The target is a putative lipoprotein from Pseudomonas.

Target sequence: MHVNGNKPAWNVNVSGKGMVLEREGLAPLALPYVEEKLPDGSFSVSSEANNQRIEIWVAPQRCVDSVNGSVQHLTAELRINGQAQRGCGYYGGSRDE

Starting antibody Fv, with each chain numbered sequentially: VH: EVQLQQSGPVLVKPGASVKISCKASGYTFTGRSMHWVRQSNGKSLEWIGRIGPADGSTSYKHNFKDKASLTVDKSSSTAYMELHSLTSEDSAVYYCARNNLWYWGQGTTLTVSS VL: QAVVTQESALTTSPGETVTLTCRSSTGAITEYNSVNWVQEKPDHLFTGLIAGTKWRGPGVPARFSGSLIGDKAALTITGAQTEDEAIYFCALDPNNRIVFGGGTKLTVL

Predicted starting complex, target first:
Amino acid sequence: MHVNGNKPAWNVNVSGKGMVLEREGLAPLALPYVEEKLPDGSFSVSSEANNQRIEIWVAPQRCVDSVNGSVQHLTAELRINGQAQRGCGYYGGSRDE
Amino acid sequence: EVQLQQSGPVLVKPGASVKISCKASGYTFTGRSMHWVRQSNGKSLEWIGRIGPADGSTSYKHNFKDKASLTVDKSSSTAYMELHSLTSEDSAVYYCARNNLWYWGQGTTLTVSS
Amino acid sequence: QAVVTQESALTTSPGETVTLTCRSSTGAITEYNSVNWVQEKPDHLFTGLIAGTKWRGPGVPARFSGSLIGDKAALTITGAQTEDEAIYFCALDPNNRIVFGGGTKLTVL
């Protein structure tokens, strides 16, 4: 799964090996995570590192990327210590061009 | 199924310390913060602090900095709260609650009585 | 120091829609904040209903929804049931610290 947002720029890749968070101007974080399945096909992925709580909230809803205008199939929120940032996401594929 | 099982009720005299346990199961213990909350007079909730079980990092509400000490034992998936220098004002029900607050322990009643 | 304010009590009837609100003394609650809603039933039974302002927890019935209304967070129960009689707390989570509201006693008659 890949999710990303803008202003500020962030992206997260979630796989069986872990969660990788990238933010503008900061070193990448590679983290283990706990997933929780939520109603209506939604889910959350969370981890804690360096006294920060990092959460990704995902719903299977259409989302338009605010920078490139592409239509993606997931809405996402990145929450760091309770502070929310919006984004879009997709499962696999398109990052492998 | 996520479960949080707390230690039983405690009756102590003023000036004592107590240690309350919260044993977690049904999830990766190191993946989620544990919060501690008290309920006084059967009504108001007050956040005491949190612990990140992976690195043991803590945060406390200001008035609990010298009252409470949070620790974990990763090998037993157990969080602990030690309360110091108890007074009758510390009599309450104490809860552990896992982030994102969906799962709570059953509570531990603390009675501080002369 | 933030003070989180809720209605002290509300009364509704089975099948009606009721909305509980949560206000912060430090300013408007916005989409960039995180609000949790927690239910207390008799015998100190606490369960979380909503996290991240709008996200329903595992196994939480669809009649519970979280939202923003103006400058407040809201918990809406669409089609209240008698088992929904409980105390409901909102909790603000600014910067990994939690501030609870005073709780709303919901009566379903």

All structures and binding effects described here are computed predictions rather than measurements.

Candidate 1 makes the change light S34D, and predicted affinity stays level with the start. In CDR-L1, serine rests against target G82, whereas aspartate forms a salt bridge with target R53. It also lies near target E55, so repulsion may cancel the gain. The serine stays.

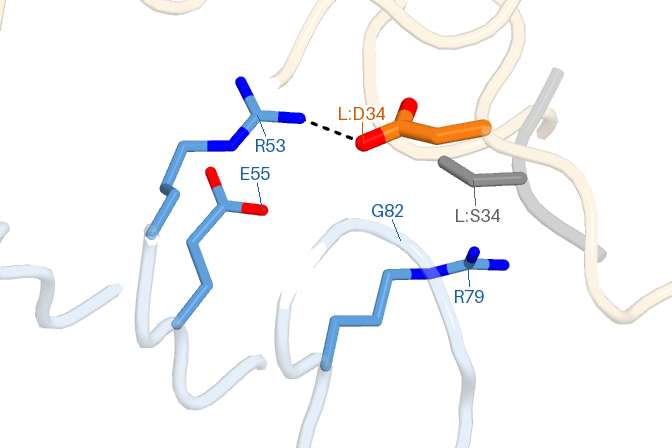
Light S34D, with the old side chain gray, the new one orange, and target R53, E55, R79 and G82 blue. Each close-up shows one of several predicted models, with close polar atoms joined by dashes; the text goes by what most predictions agree on, which may be fewer bonds.

Candidate 2 combines heavy T58H and W102F, giving higher predicted affinity than the start. In CDR-H2, H58 grazes target N51, where threonine has no stable contact. In CDR-H3, the smaller F102 ring keeps tryptophan's packing against target W57 but gives up target E36 and L38, while light P58 picks up E36. Neither change can be credited alone, and both carry forward.

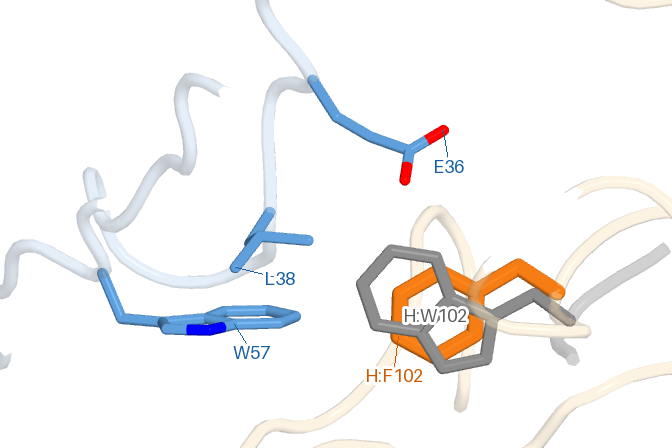
Heavy W102F with target E36, L38 and W57.

With candidate 3, heavy A54S, predicted affinity is about that of the best design so far. This CDR-H2 alanine only brushes target E48, and the added hydroxyl finds no lasting partner on the target. The change is dropped.

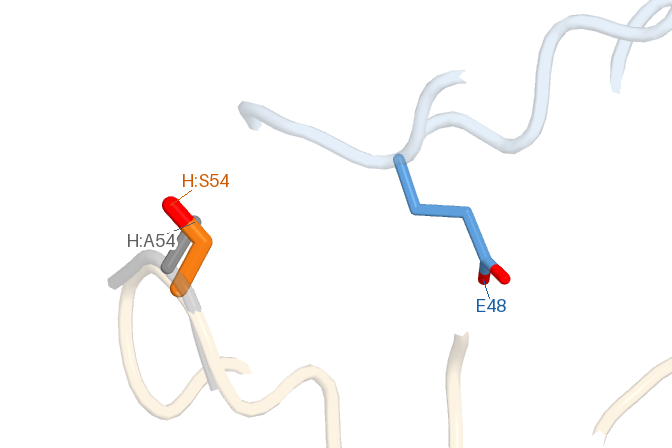
Heavy A54S with target E48.

Candidate 4, light N33H, leaves predicted affinity essentially unchanged. This CDR-L1 residue hydrogen-bonds to target R79 through its backbone, which histidine does as well as asparagine. Heavy R32 loses its packing against target V34, and the change is not kept.

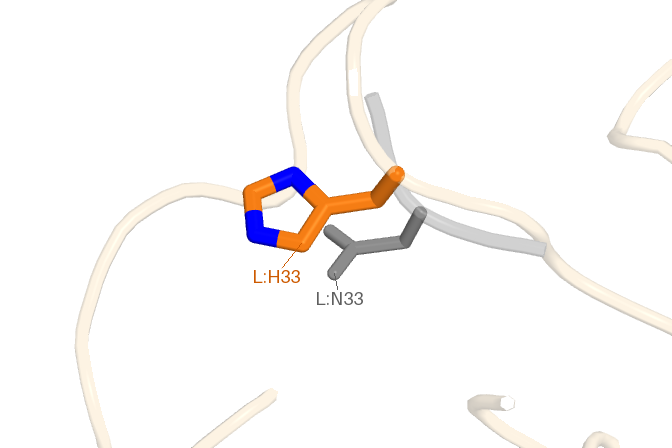
Light N33H, with no target residue near enough to be drawn.

Candidate 5 pairs heavy R32D with R98G, and predicted affinity is far lower. In the best design so far, these CDR-H1 and CDR-H3 arginines both form salt bridges with target E36, and R32 also hydrogen-bonds to target V34 and S46. The candidate cannot be placed reliably on the target, so its contacts are unknown. Removing both positive charges and adding an acid near E36 is a plausible cause. Both changes are discarded.

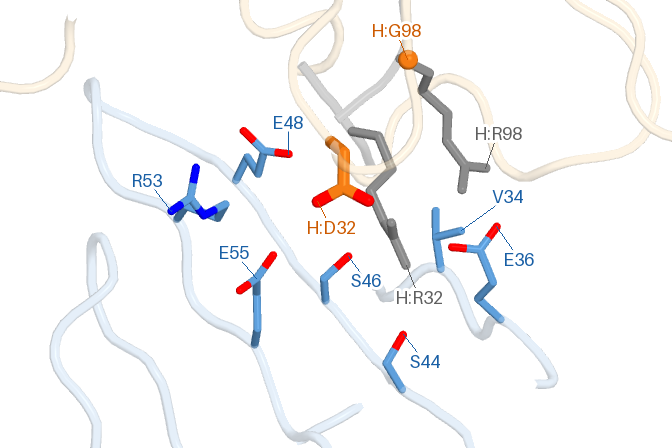
Heavy R32D and R98G laid onto the earlier design's pose, with target V34, E36, S44, S46, E48, R53 and E55.

For candidate 6, heavy R32Y, predicted affinity is higher. Tyrosine gives up arginine's salt bridge and hydrogen bonds but still lies against target V34. Heavy T28 joins it there, and light S34 settles against target G82. An aromatic ring may suit the nonpolar valine, with heavy R98 still available to balance target E36. Y32 carries forward.

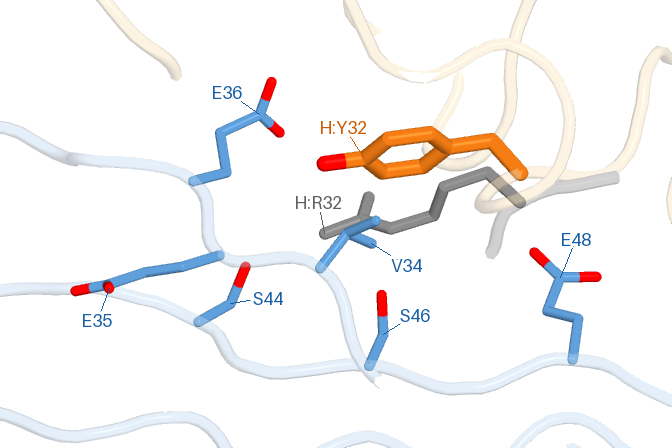
Heavy R32Y with target V34, E35, E36, S44, S46 and E48.

Candidate 7, heavy S33K with N99Y, has much lower predicted affinity. In CDR-H1, K33 replaces serine's hydrogen bonds to target E48 with a salt bridge. In CDR-H3, Y99 trades hydrogen bonds to target E48 and R53 for bonding and packing with target E55. Heavy R50, D55 and N100 all lose hydrogen bonds to the target, suggesting that the added bulk disturbs a close polar fit. Neither change is kept.

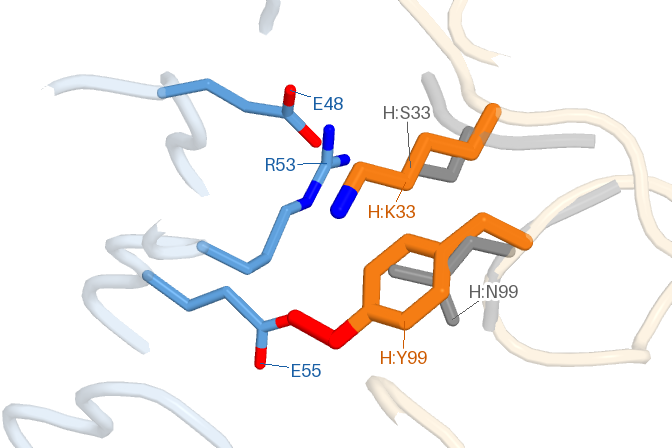
Heavy S33K and N99Y with target E48, R53 and E55.

Candidate 8 introduces light P94W, and predicted affinity comes out higher. Neither residue makes steady contact with the target from this CDR-L3 position, so direct contacts do not explain the gain. Heavy Y32 now meets target S46 and heavy S33 meets target R53, although heavy R50 also nears that like-charged arginine. The effect may be an indirect adjustment of the loops. W94 joins the best design so far.

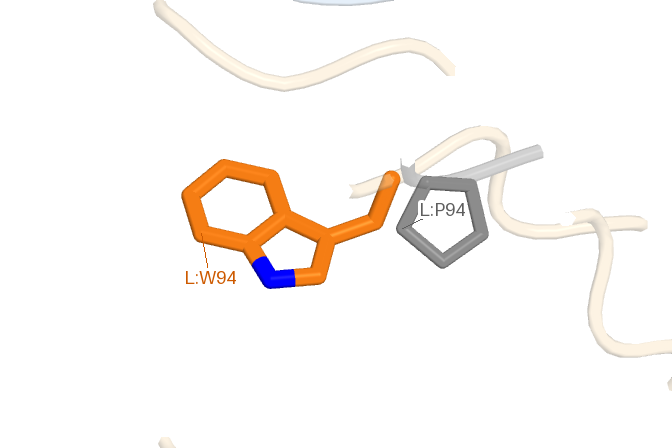
Light P94W, with no target residue within drawing distance.

Candidate 9 combines light N33Y and N96R; predicted affinity is far lower. Y33 preserves the backbone bond to target R79, but in CDR-L3, R96 lies against target N51 instead of asparagine's partner, target N81. Heavy Y32 and S33 lose their packing against target S46 and R53. Since histidine is tolerated at light 33, the long, positive arginine is the likelier cause, though it is not tested alone. Both are dropped.

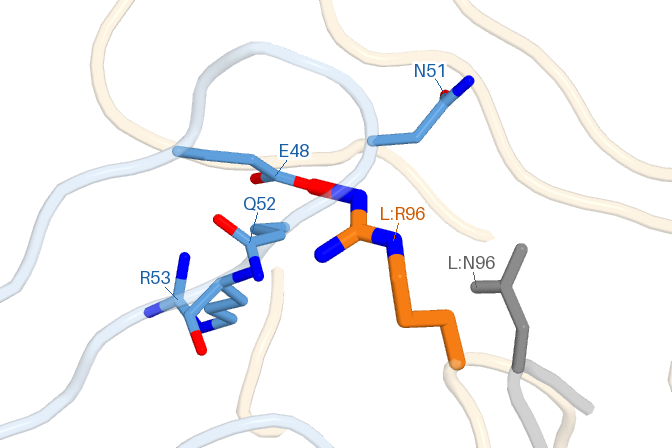
Light N96R, with the old binder laid onto the new pose, beside target E48, N51, Q52 and R53.

In candidate 10, light G52W and T53Y make predicted affinity much lower. In CDR-L2, glycine's backbone bond to target R79 gives way to a tryptophan that bonds to target E55 and presses against target W57, R79 and G82. Light 53 stays peripheral. Despite some new contacts elsewhere, heavy R50 and S57 lose their hold on target N51, so the large rings may shift the whole fit. Neither carries forward.

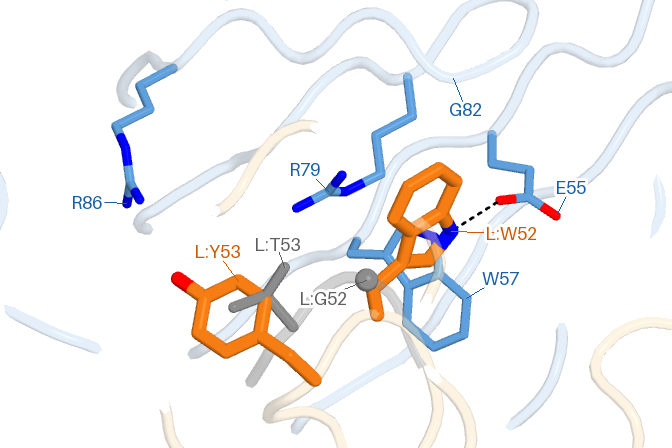
Light G52W and T53Y with target E55, W57, R79, G82 and R86.

Candidate 11, heavy N99W with light S34M, gives sharply lower predicted affinity. Heavy W99 keeps a hydrogen bond to target E55 but only packs against target R53, to which asparagine bonds. In the best design so far, light S34 hydrogen-bonds to target R79 and G82, whereas methionine merely leans on R79. Lost polar bonds or crowding at either site could be responsible, and both changes are set aside.

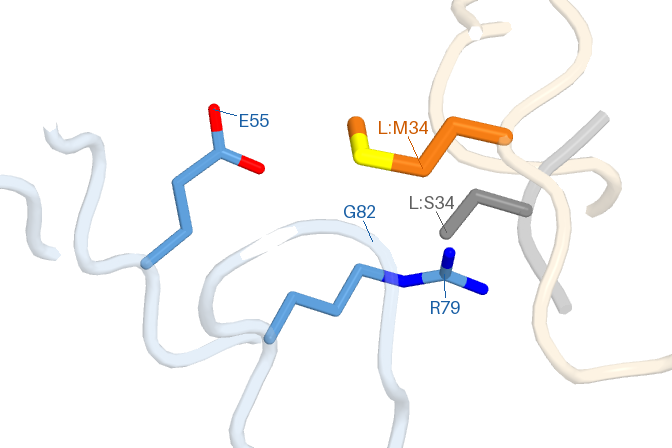
Light S34M with target E55, R79 and G82.

Candidate 12 is light P58N, and predicted affinity hardly moves. The CDR-L2 proline sits against target E36 and L38, while asparagine only skims target K37, L38 and P39. That packing appears dispensable, but with nothing gained, proline stays.

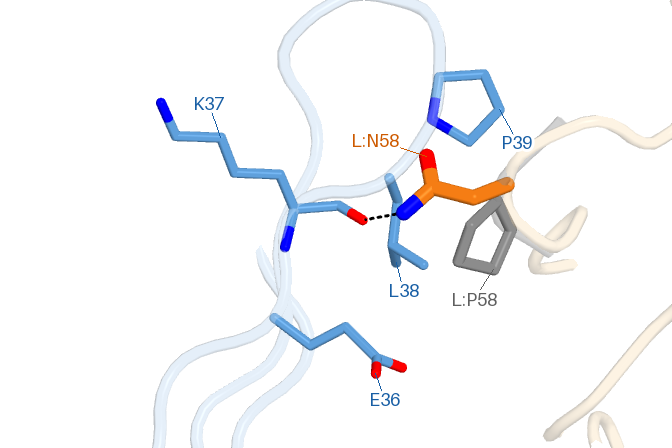
Light P58N with target E36, K37, L38 and P39.

With heavy T28N and N100L, candidate 13 has far lower predicted affinity. In CDR-H1, N28 retains little of threonine's contact with target V34. In CDR-H3, L100 still packs against target W57 but puts a nonpolar side chain against target E55, where asparagine supplies a hydrogen bond. Heavy S33 and R50 also lose bonds to target E48 and N51. Covering a carboxylate without bonding to it is probably costly, though the changes are not separated. Neither is kept.

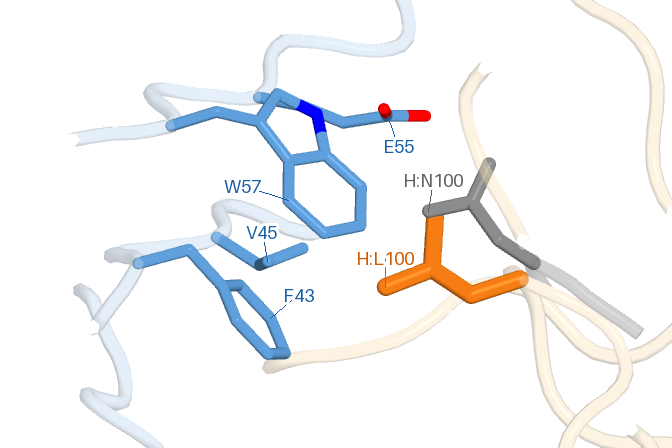
Heavy N100L with target F43, V45, E55 and W57.

Candidate 14, heavy G52S, roughly matches the best design so far in predicted affinity. Serine adds a CDR-H2 hydrogen bond to target E48, which glycine scarcely reaches, and heavy A54 and D55 gain contacts too. The new bonds may only repay the cost of displacing water. Glycine remains.

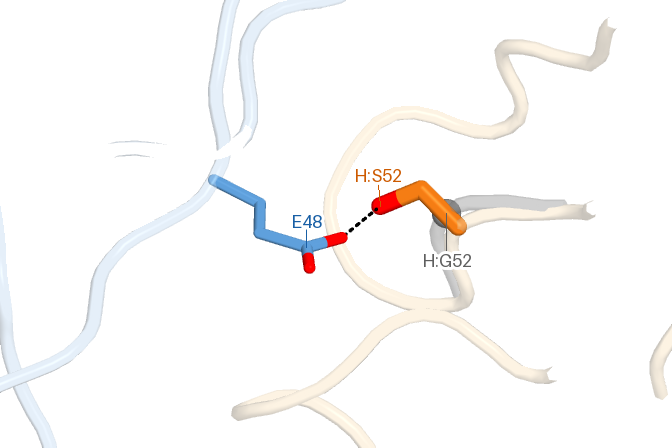
Heavy G52S with target E48.

Candidate 15 pairs heavy N99V with light N96L, and predicted affinity holds steady. Valine exchanges hydrogen bonds to target R53 and E55 for packing against R53, while leucine keeps contact with target N81 and adds target N51. Modest nonpolar side chains seem tolerable here, perhaps helped by new hydrogen bonds from heavy G31 and S57. The pair is not adopted.

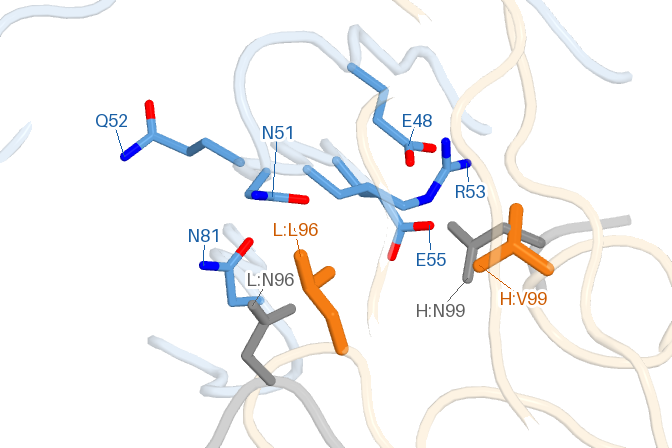
Heavy N99V and light N96L with target E48, N51, Q52, R53, E55 and N81.

For candidate 16, heavy S33D, predicted affinity is lower. Serine bonds to target E48 through both backbone and hydroxyl, and touches target R53. Aspartate loses these contacts and sets a negative charge beside E48, which heavy D55 now also approaches. Lost bonding and repulsion probably both contribute, and serine stays.

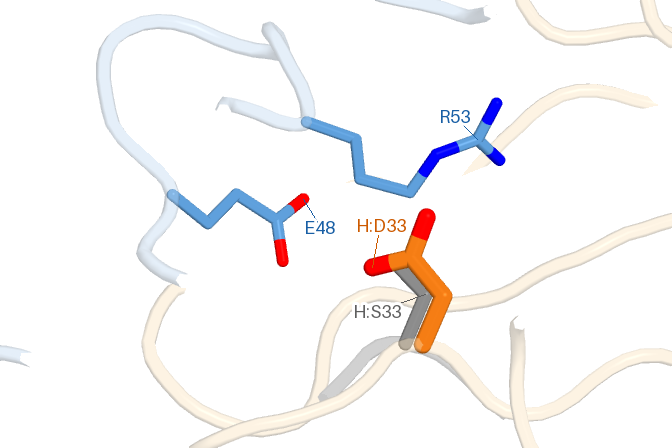
Heavy S33D with target E48 and R53.

Candidate 17, heavy N99D, makes no clear difference to predicted affinity. Asparagine's hydrogen bonds to target R53 and E55 become a salt bridge with R53 and a like-charge approach to E55. As with light S34D, attraction and repulsion may cancel. The change is not kept.

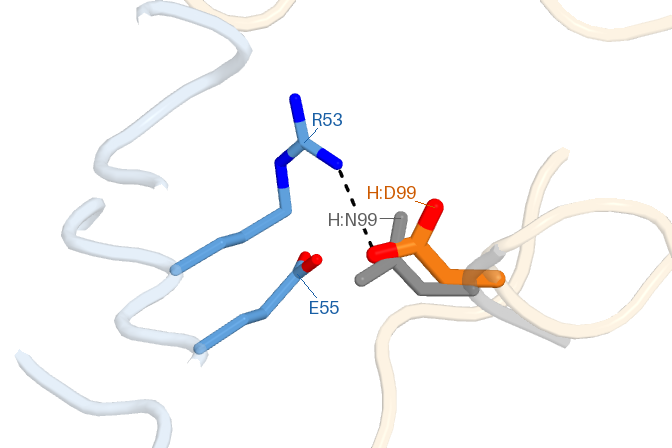
Heavy N99D with target R53 and E55.

The best design overall is candidate 8, which carries heavy R32Y, T58H and W102F and light P94W. Its predicted affinity is far higher than that of the start, and its interface is modelled with confidence.

Final sequence: VH: EVQLQQSGPVLVKPGASVKISCKASGYTFTGYSMHWVRQSNGKSLEWIGRIGPADGSHSYKHNFKDKASLTVDKSSSTAYMELHSLTSEDSAVYYCARNNLFYWGQGTTLTVSS VL: QAVVTQESALTTSPGETVTLTCRSSTGAITEYNSVNWVQEKPDHLFTGLIAGTKWRGPGVPARFSGSLIGDKAALTITGAQTEDEAIYFCALDWNNRIVFGGGTKLTVL

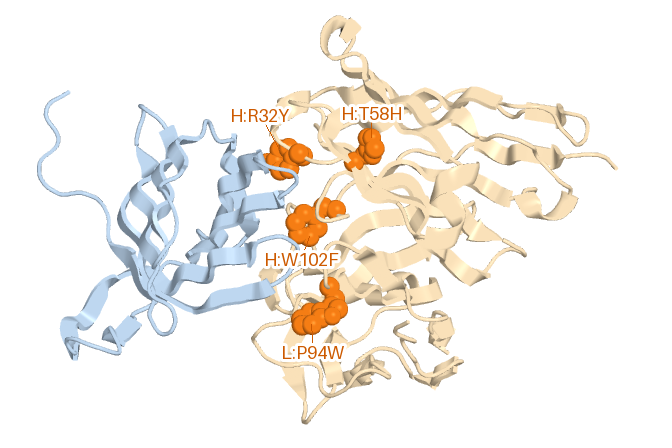
The final complex, with the target pale blue, the binder pale orange, and side chains that differ from the start as orange spheres.

Against this target, the predictions favor compact hydrogen-bonding residues at the polar center: heavy S33 facing target E48, heavy N100 facing target E55, and light S34 and the light G52 backbone facing target R79. Heavy 99 accepts asparagine, aspartate or, alongside light L96, valine. Around this center, the favored design pairs heavy R98 with target E36, heavy R50 with target E48, light R56 with target D40, and light D93 with target R53, though none of these salt bridges is tested alone.

Aromatic residues suit the less polar patches, with heavy Y32 on target V34, and heavy F102 and light W55 on target W57. Tryptophan at light 94 is also favored, apparently indirectly. The predictions argue against an acid at heavy 33, against removing both arginines near target E36, and against expecting gains from an added acid between target R53 and E55. On the evidence of paired changes only, they also disfavor bulky side chains at heavy 33 and 99 or light 34 and 52, leucine at heavy 100, and arginine at light 96.